# Tuning a minibinder against an Hsp90 ATPase activator family protein

The target was the Activator of Hsp90 ATPase 1 family protein from Brevibacillus.

Target sequence: METVMHEGKAYKKVERHAKEGDKFVLYTGGSALLTGGKIYEIKRFDYAGDPQIIDDDGDEYDLCTSAYYSVLEPVESSGTITVLSVTPPTEKTYTLVVSDSFLAKAAEALAKAGNDALSELITEIRQQ

Starting minibinder sequence: SPKRTYTFKPKSEKLSDKTIENFVNFLSRLEDLVEKYGLTSEEIDLMGEIYNKKQNSKIVSRKEIRRAKAKAMKKSPKVRAILNQ

Co-folded model of the target and the binder:
């Protein structure tokens, strides 16, 4: 696990989607608007929960869901959490609190968009 | 329509934990928006189309994502308000 220094604090690079509470990302892609290897501050999260940064032109930039970046986790936070959670849960489960009628509409929307995998996942969720 | 608690283990190996976690978060957020703004099925379709493109951002160009957002904003003032938030 590689660490980087930013503004006098140590962070580790983690390959995951950013979420509320995260402050910085390290961009690892190629773009006219972003610099590979540069650290960007997360300014906000959009309606879908995707991180928004300020690009090299000074404009808001949507990093989207699976874009080219690593999240920077503070070493003190990472060390504490990682050490205490040596063994991940033996079974990954997910919890969702929504209406069934919404799930039906969401499955239809994703199927229309051509995302059968996520539409089928909703069908699995609804059968629980 | 009353909310229910769903607890599930994905059966498909095609979707990574990262993808599933992101999707669960998106579904929760979208339902809150549907309730807050009174979104129609057509507006949910527009939001789903945008989300699908953003999830494939390694393949789908930024231009294509912007076009999907602009299309949705023209069709719905509510979607426009949400996307410009």
């Amino acid at each position: 696990m590689e660490t980087v220094m930013h503004e006098g604090k140590a962070y580790k690079k983690v390959e995951r989607h950013a979420k509320e509470g995260d402050k910085f990302v390290l961009y690892t892609g190629g773009s006219a608007l972003l610099t590979g290897g540069k650290i960007y501050e997360i300014k906000r999260f959009d309606y879908a929960g995707d991180p928004q940064i300020i690009d090299d032109d000074g404009d808001e930039y949507d990093l989207c869901t699976s874009a080219y970046y690593s999240v920077l986790e503070p070493v003190e936070s990472s060390g504490t959490i990682t050490v205490l959670s040596v063994t991940p849960p033996t079974e990954k489960t997910y919890t969702l609190v929504v209406s069934d009628s919404f799930l039906a509409k969401a499955a239809e929307a994703l199927a229309k968009a051509g995302n059968d995998a996520l539409s089928e996942l909703i069908t699995e969720i609804r059968q629980q | 329509s009353p909310k229910r608690t769903y607890t599930f283990k994905p059966k498909s190996e095609k979707l990574s934990d990262k993808t599933i976690e992101n999707f669960v978060n998106f579904l929760s957020r979208l339902e809150d928006l549907v309730e807050k703004y009174g979104l129609t099925s057509e507006e949910i379709d527009l939001m789903g189309e945008i989300y699908n493109k953003k999830q494939n951002s390694k393949i789908v160009s930024r231009k294509e994502i912007r076009r999907a957002k602009a299309k949705a904003m023209k069709k719905s003032p509510k979607v426009r308000a949400i996307l410009n938030q």

All structures and binding outcomes described here were computed, and none was measured experimentally.

## Trial 1

Serine in place of Asn22, in the binder's first helix, made predicted binding stronger. Asparagine had hydrogen-bonded to target His17 and rested against Thr65; serine touched both without that bond. The smaller side chain may simply have fitted better. This design became the parent sequence, the best so far and the basis for comparison.

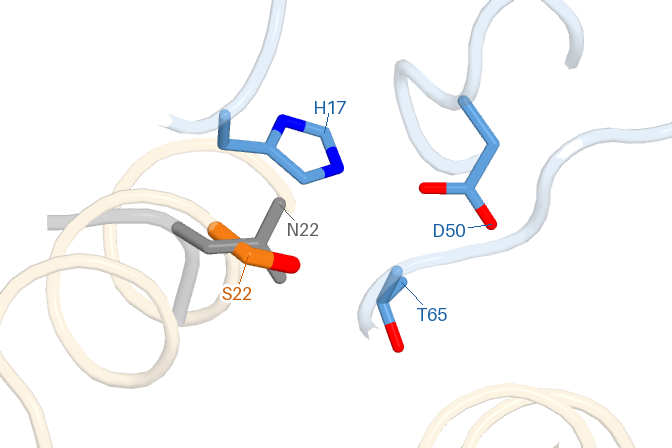
Serine (orange) in place of binder Asn22 (gray), with target His17, Asp50 and Thr65 in blue. The close-ups each come from a single predicted structure, whose polar contacts are dashed; only those that persist from model to model count as bonds in the text.

## Trial 2

Phenylalanine in place of Leu30, also in the first helix, left predicted binding unchanged. Both side chains lay against target Phe102, and the ring found no additional partner, suggesting that leucine already supplied enough nonpolar surface. The parent sequence kept leucine.

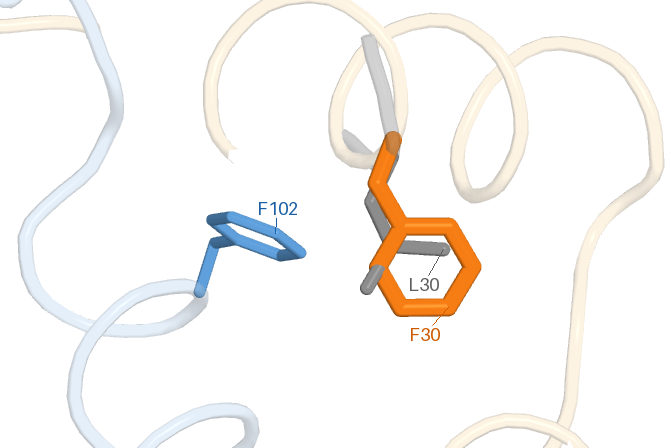
Phenylalanine in place of binder Leu30, with target Phe102.

## Trial 3

Two loop mutations, leucine in place of Pro2 and tryptophan in place of Leu15, made no appreciable difference to predicted binding. Position 2 still only grazed target Ser99 and Asp100. Tryptophan retained the contacts with target Leu118 and Leu121 and also reached Ala117, but the wider coverage brought no evident benefit. Neither mutation was kept.

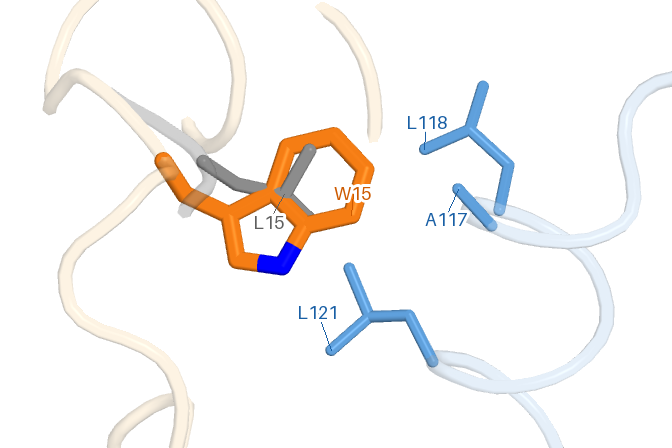
Tryptophan in place of binder Leu15, with target Ala117, Leu118 and Leu121.

## Trial 4

With histidine in place of Glu21 in the first helix and tyrosine in place of Glu49 in the second, predicted binding was unchanged. Position 21 traded a salt bridge to target Lys92 for packing against His17 and Tyr94. Binder Asp17 took over the salt bridge, perhaps compensating. Position 49 only brushed target Ala113 in either form, and both mutations were dropped.

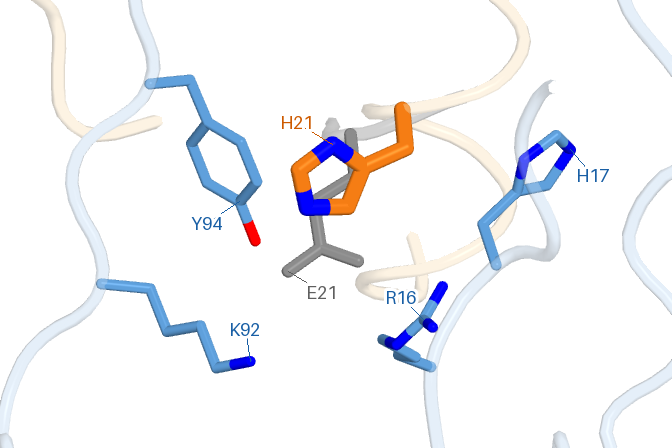
Histidine in place of binder Glu21, with target Arg16, His17, Lys92 and Tyr94.

## Trial 5

Lysine in place of Arg4, in the binder's strand, and serine in place of Lys9, just beyond it, left predicted binding about the same. Position 4 kept its backbone hydrogen bond to target Val98, which requires no particular side chain. Position 9 lost its salt bridge to target Glu91 but still touched it and hydrogen-bonded to the backbone of Lys92. The parent sequence stood.

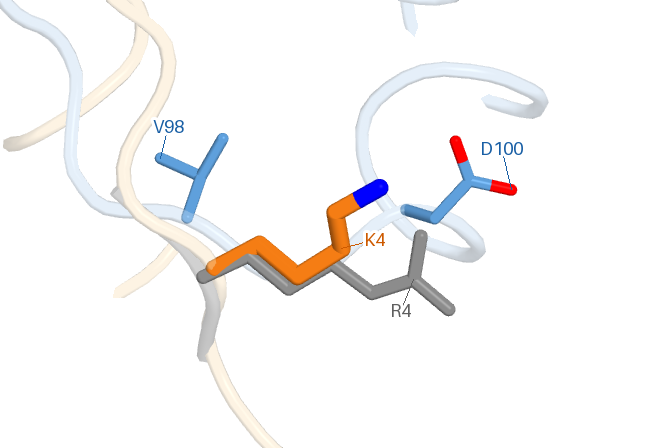
Lysine in place of binder Arg4, with target Val98 and Asp100.

## Trial 6

Leucine in place of Phe8, in the strand, did not shift predicted binding. The backbone bond to target Tyr94 survived, as did packing against Leu121 and Ile125, while the side chain left target Tyr94 and Gln128 for Leu96. An aromatic ring seemed dispensable here, but the mutation was not adopted.

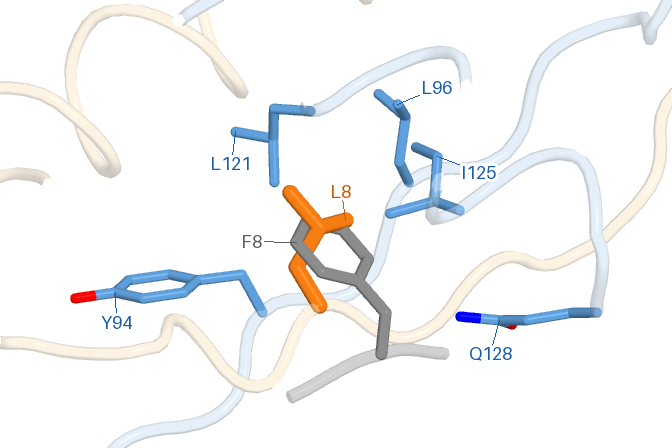
Leucine in place of binder Phe8, with target Tyr94, Leu96, Leu121, Ile125 and Gln128.

## Trial 7

Serine in place of Thr19, in the first helix, left predicted binding unchanged. Threonine had only skimmed target Leu118, and serine, a methyl group smaller, made no lasting contact, so there was probably little to lose. Threonine stayed.

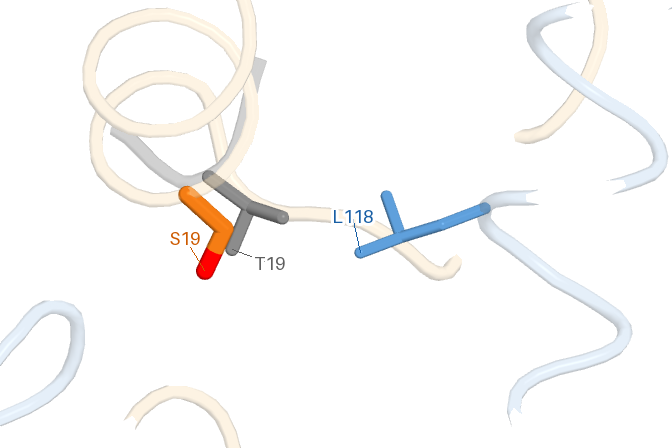
Serine in place of binder Thr19, with target Leu118.

## Trial 8

A design with leucine in place of Pro2 and asparagine in place of Ser57 was predicted to bind about as tightly as the parent sequence. Position 2 again stayed at the margin. In the second helix, position 57 lost a hydrogen bond to target Ser66 but remained against Cys64, suggesting that the bond mattered little. Neither mutation went forward.

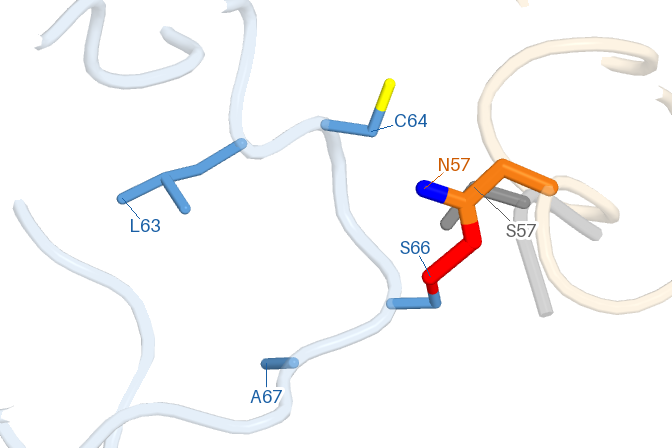
Asparagine in place of binder Ser57, with target Leu63, Cys64, Ser66 and Ala67.

## Trial 9

With tyrosine in place of Lys11 in the loop after the strand and lysine in place of Asn52 in the second helix, predicted binding was weaker. Tyrosine preserved the backbone bond and packing with target Glu124. Asn52 had nestled against target Ala113 and Asn115, hydrogen-bonding to both, whereas lysine scarcely reached Ala113. Binder Leu27, Val34 and Ile44 also lost packing contacts.

Losing the amide, which can both donate and accept hydrogen bonds, was the likelier cause, although neither mutation was tested alone. Both were discarded.

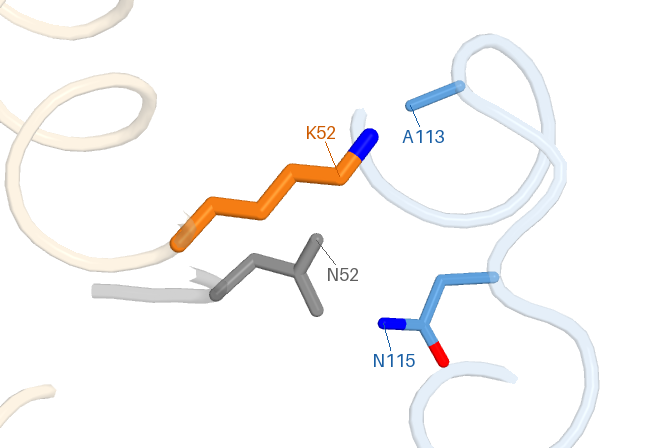
Lysine in place of binder Asn52, with target Ala113 and Asn115.

## Trial 10

Glutamine in place of Ser1 had no appreciable effect on predicted binding. A hydrogen bond to target Ser101 gave way to a glancing contact with Ser99. Chain ends are often mobile, which may explain why the bond was expendable. Serine was retained.

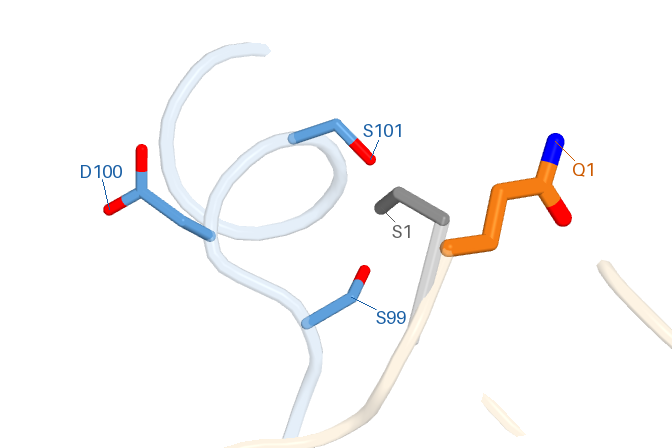
Glutamine in place of binder Ser1, with target Ser99, Asp100 and Ser101.

## Trial 11

Lysine in place of Glu31 in the first helix and alanine in place of Asn56 in the second left predicted binding unchanged. Lysine lost glutamate's hydrogen bonds to target Ser99 but still lay against Val98 and Phe102, presumably through its hydrocarbon stem. Alanine gave up only a faint contact with target Ser66. Neither was kept.

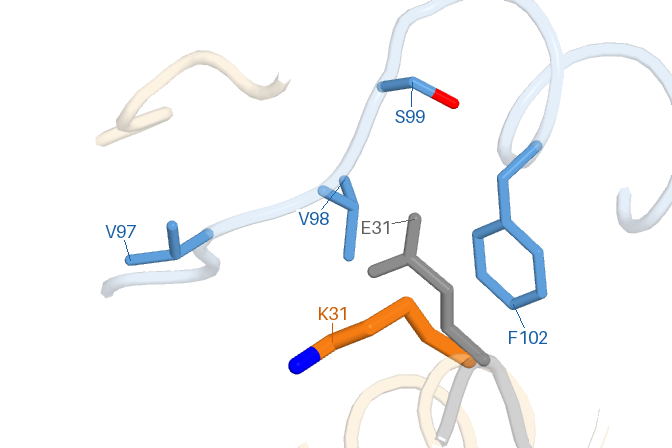
Lysine in place of binder Glu31, with target Val97, Val98, Ser99 and Phe102.

## Trial 12

With arginine in place of Glu31 and histidine in place of Asn52, predicted binding held steady. Arginine kept the packing against target Val98 and Phe102 and hydrogen-bonded to the backbone of Val97 instead of to Ser99. Histidine reproduced asparagine's bonds to target Asn115 and the Ala113 backbone, consistent with position 52 needing a compact hydrogen-bonding group. The parent sequence stayed as it was.

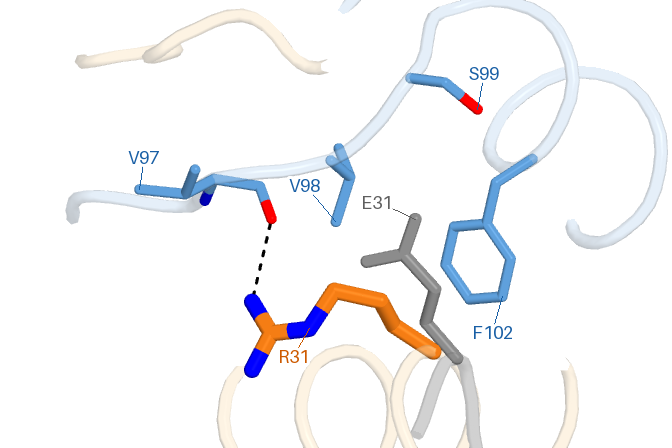
Arginine in place of binder Glu31, with target Val97, Val98, Ser99 and Phe102.

## Trial 13

Glutamine in place of Phe8 and phenylalanine in place of Leu15 left predicted binding about the same. Glutamine made backbone hydrogen bonds to target Tyr94 and Gln128 but lost the nonpolar contacts with Leu121 and Ile125. Binder Phe15 added target Ala117 to its partners, and binder Pro10 now met target Leu121, possibly offsetting the loss. Both mutations were set aside.

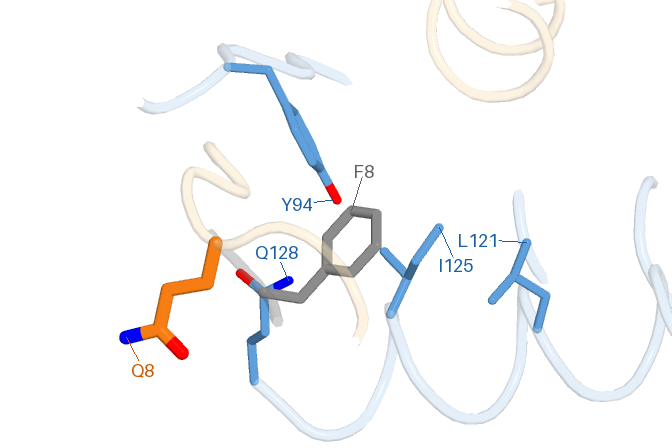
Glutamine in place of binder Phe8, with target Tyr94, Leu121, Ile125 and Gln128.

## Trial 14

Arginine in place of Leu33 in the first helix and aspartate in place of Lys69 in the third improved predicted binding. Leucine had rested on target Tyr47 and lysine had formed a salt bridge with target Asp62, yet neither replacement made a steady contact.

Elsewhere, binder Lys18 gained contacts with target Thr65 and Ser66, while binder Leu15 lost its packing. These shifts did not clearly explain the gain, and neither mutation could be credited alone. Both entered the parent sequence.

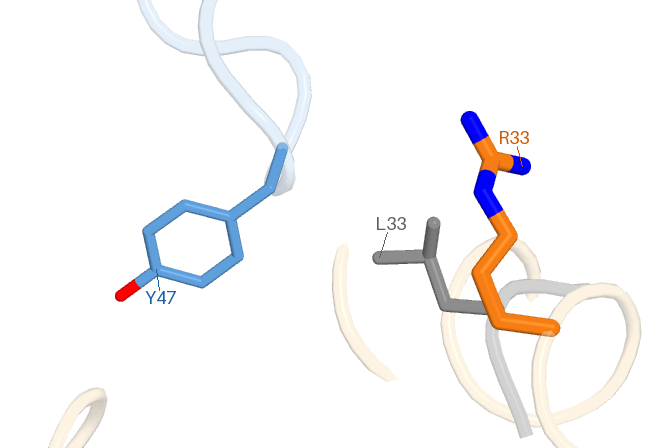
Arginine in place of binder Leu33, with target Tyr47.

## Trial 15

With asparagine in place of Ser22, restoring the starting residue, the design was predicted to bind far more weakly. By now serine hydrogen-bonded to target Asp50. Asparagine kept that bond and added one to His17, but binder Lys18, Glu21 and Lys54 lost packing against target Thr65, His17 and Tyr47, respectively. Together with trial 1, this suggested that the larger residue disturbed the surrounding fit despite its extra bond. Serine stayed.

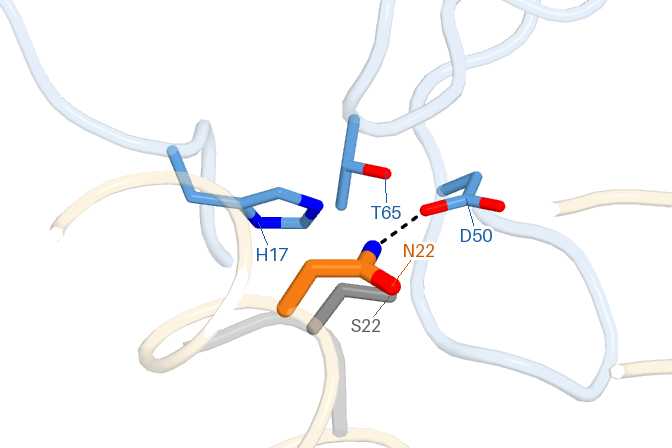
Asparagine in place of binder Ser22, with target His17, Asp50 and Thr65.

## Trial 16

Serine in place of Pro10, in the loop after the strand, left predicted binding unchanged. Proline had leaned on target Tyr94, which serine only grazed, and binder Lys11 lost its hold on target Glu124. This loop apparently contributed little, and the mutation was dropped.

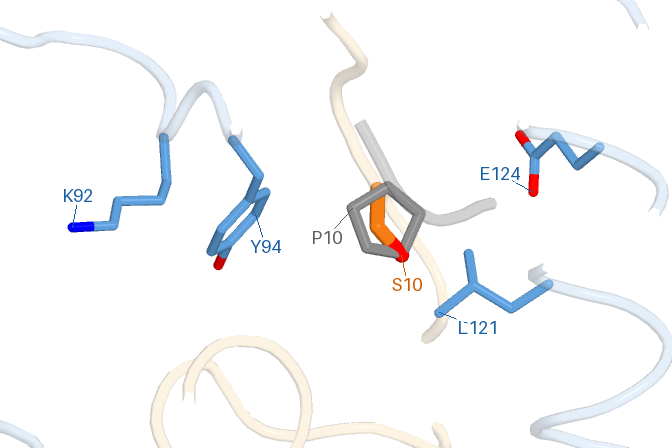
Serine in place of binder Pro10, with target Lys92, Tyr94, Leu121 and Glu124.

## Trial 17

Leucine in place of Arg33 and glutamine in place of Arg62, the latter in the third helix, produced no clear change in predicted binding. The restored leucine hardly reached target Tyr47. Arg62 had touched the target's own Leu33 and formed a salt bridge with Asp55; glutamine instead lay against target Tyr61 and Asp62, hydrogen-bonding to the latter's backbone. The exchanges may have balanced out, and neither mutation was kept from this trial.

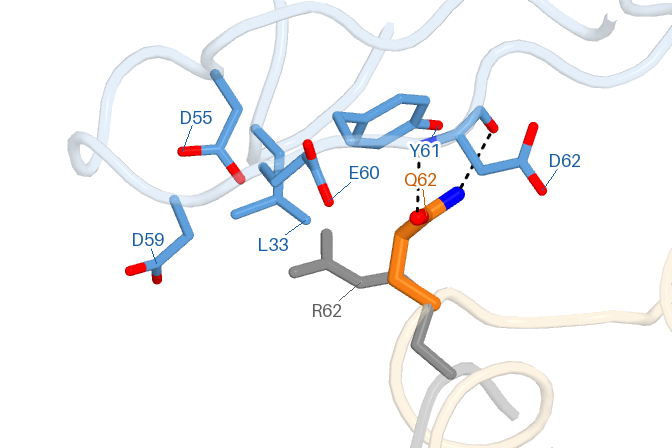
Glutamine in place of binder Arg62, with target Leu33, Asp55, Tyr61 and Asp62.

## Trial 18

With alanine in place of Gly48 in the second helix and glutamine in place of Arg62, the design was predicted to bind more tightly. Glycine had made only faint contact with a target helix, whereas alanine's methyl group settled against its Ala109 and Leu110. Alanine also generally stabilizes helices better than glycine.

Glutamine repeated its contacts from trial 17, making alanine the likelier source of the gain, though neither was tested alone. Both joined the parent sequence.

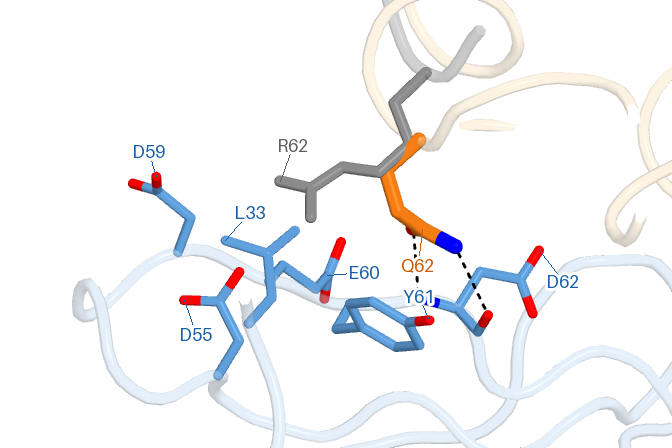
Glutamine in place of binder Arg62, with target Leu33, Asp55, Tyr61 and Asp62.

## Trial 19

Tyrosine in place of Met47, in the second helix, reduced predicted binding. Both side chains lay against the target's Tyr47, but binder Tyr51 lost its packing on that same ring. The rigid aromatic may have displaced a neighbor that flexible methionine accommodated. Methionine was retained.

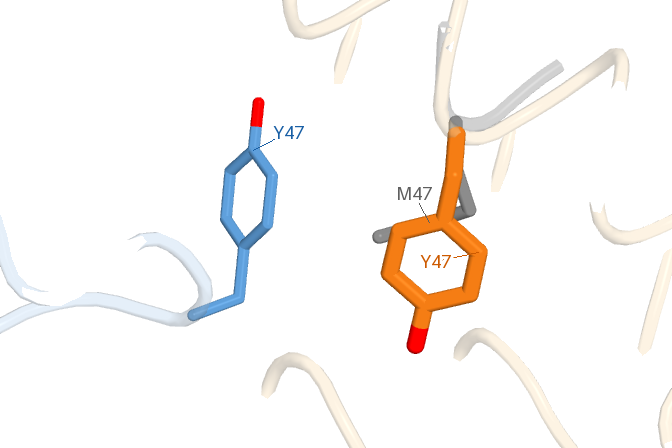
Tyrosine in place of binder Met47, with target Tyr47.

## The final design and what the predictions favor

The best design came from trial 18, and its predicted binding was far stronger than at the start, with a confidently modelled interface. It carried serine in place of Asn22, arginine in place of Leu33, alanine in place of Gly48, glutamine in place of Arg62 and aspartate in place of Lys69.

Final sequence: SPKRTYTFKPKSEKLSDKTIESFVNFLSRLEDRVEKYGLTSEEIDLMAEIYNKKQNSKIVSQKEIRRADAKAMKKSPKVRAILNQ

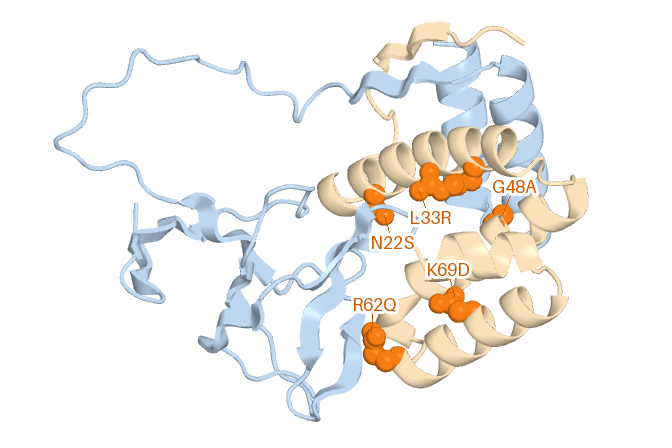
The final complex, with the target pale blue, the binder pale orange and side chains that differ from the start as orange spheres.

In the final model, binder Arg4, Tyr6 and Phe8 paired through their backbones with the target strand spanning Tyr94 to Val98. Binder Phe23, Val24, Leu27 and Leu30 covered a nonpolar patch that included target Leu96, Phe102 and Ile122. Salt bridges joined binder Arg29 to target Glu20, binder Asp45 to target Lys105 and Lys112, and binder Lys54 to target Asp46, Asp50 and Asp62. Most of these positions were never mutated, so their importance was inferred from contacts.

On that framework, the predictions favor a small serine at binder position 22, methionine at 47 and probably alanine at 48, with a hydrogen-bonding asparagine or histidine at 52. Arg33, Gln62 and Asp69 belonged to favorable pairs of mutations, but their individual worth remained unknown. The predictions argue against asparagine at 22, tyrosine at 47 and probably lysine at 52, and they offer no reward for enlarging the nonpolar side chains at 15 or 30.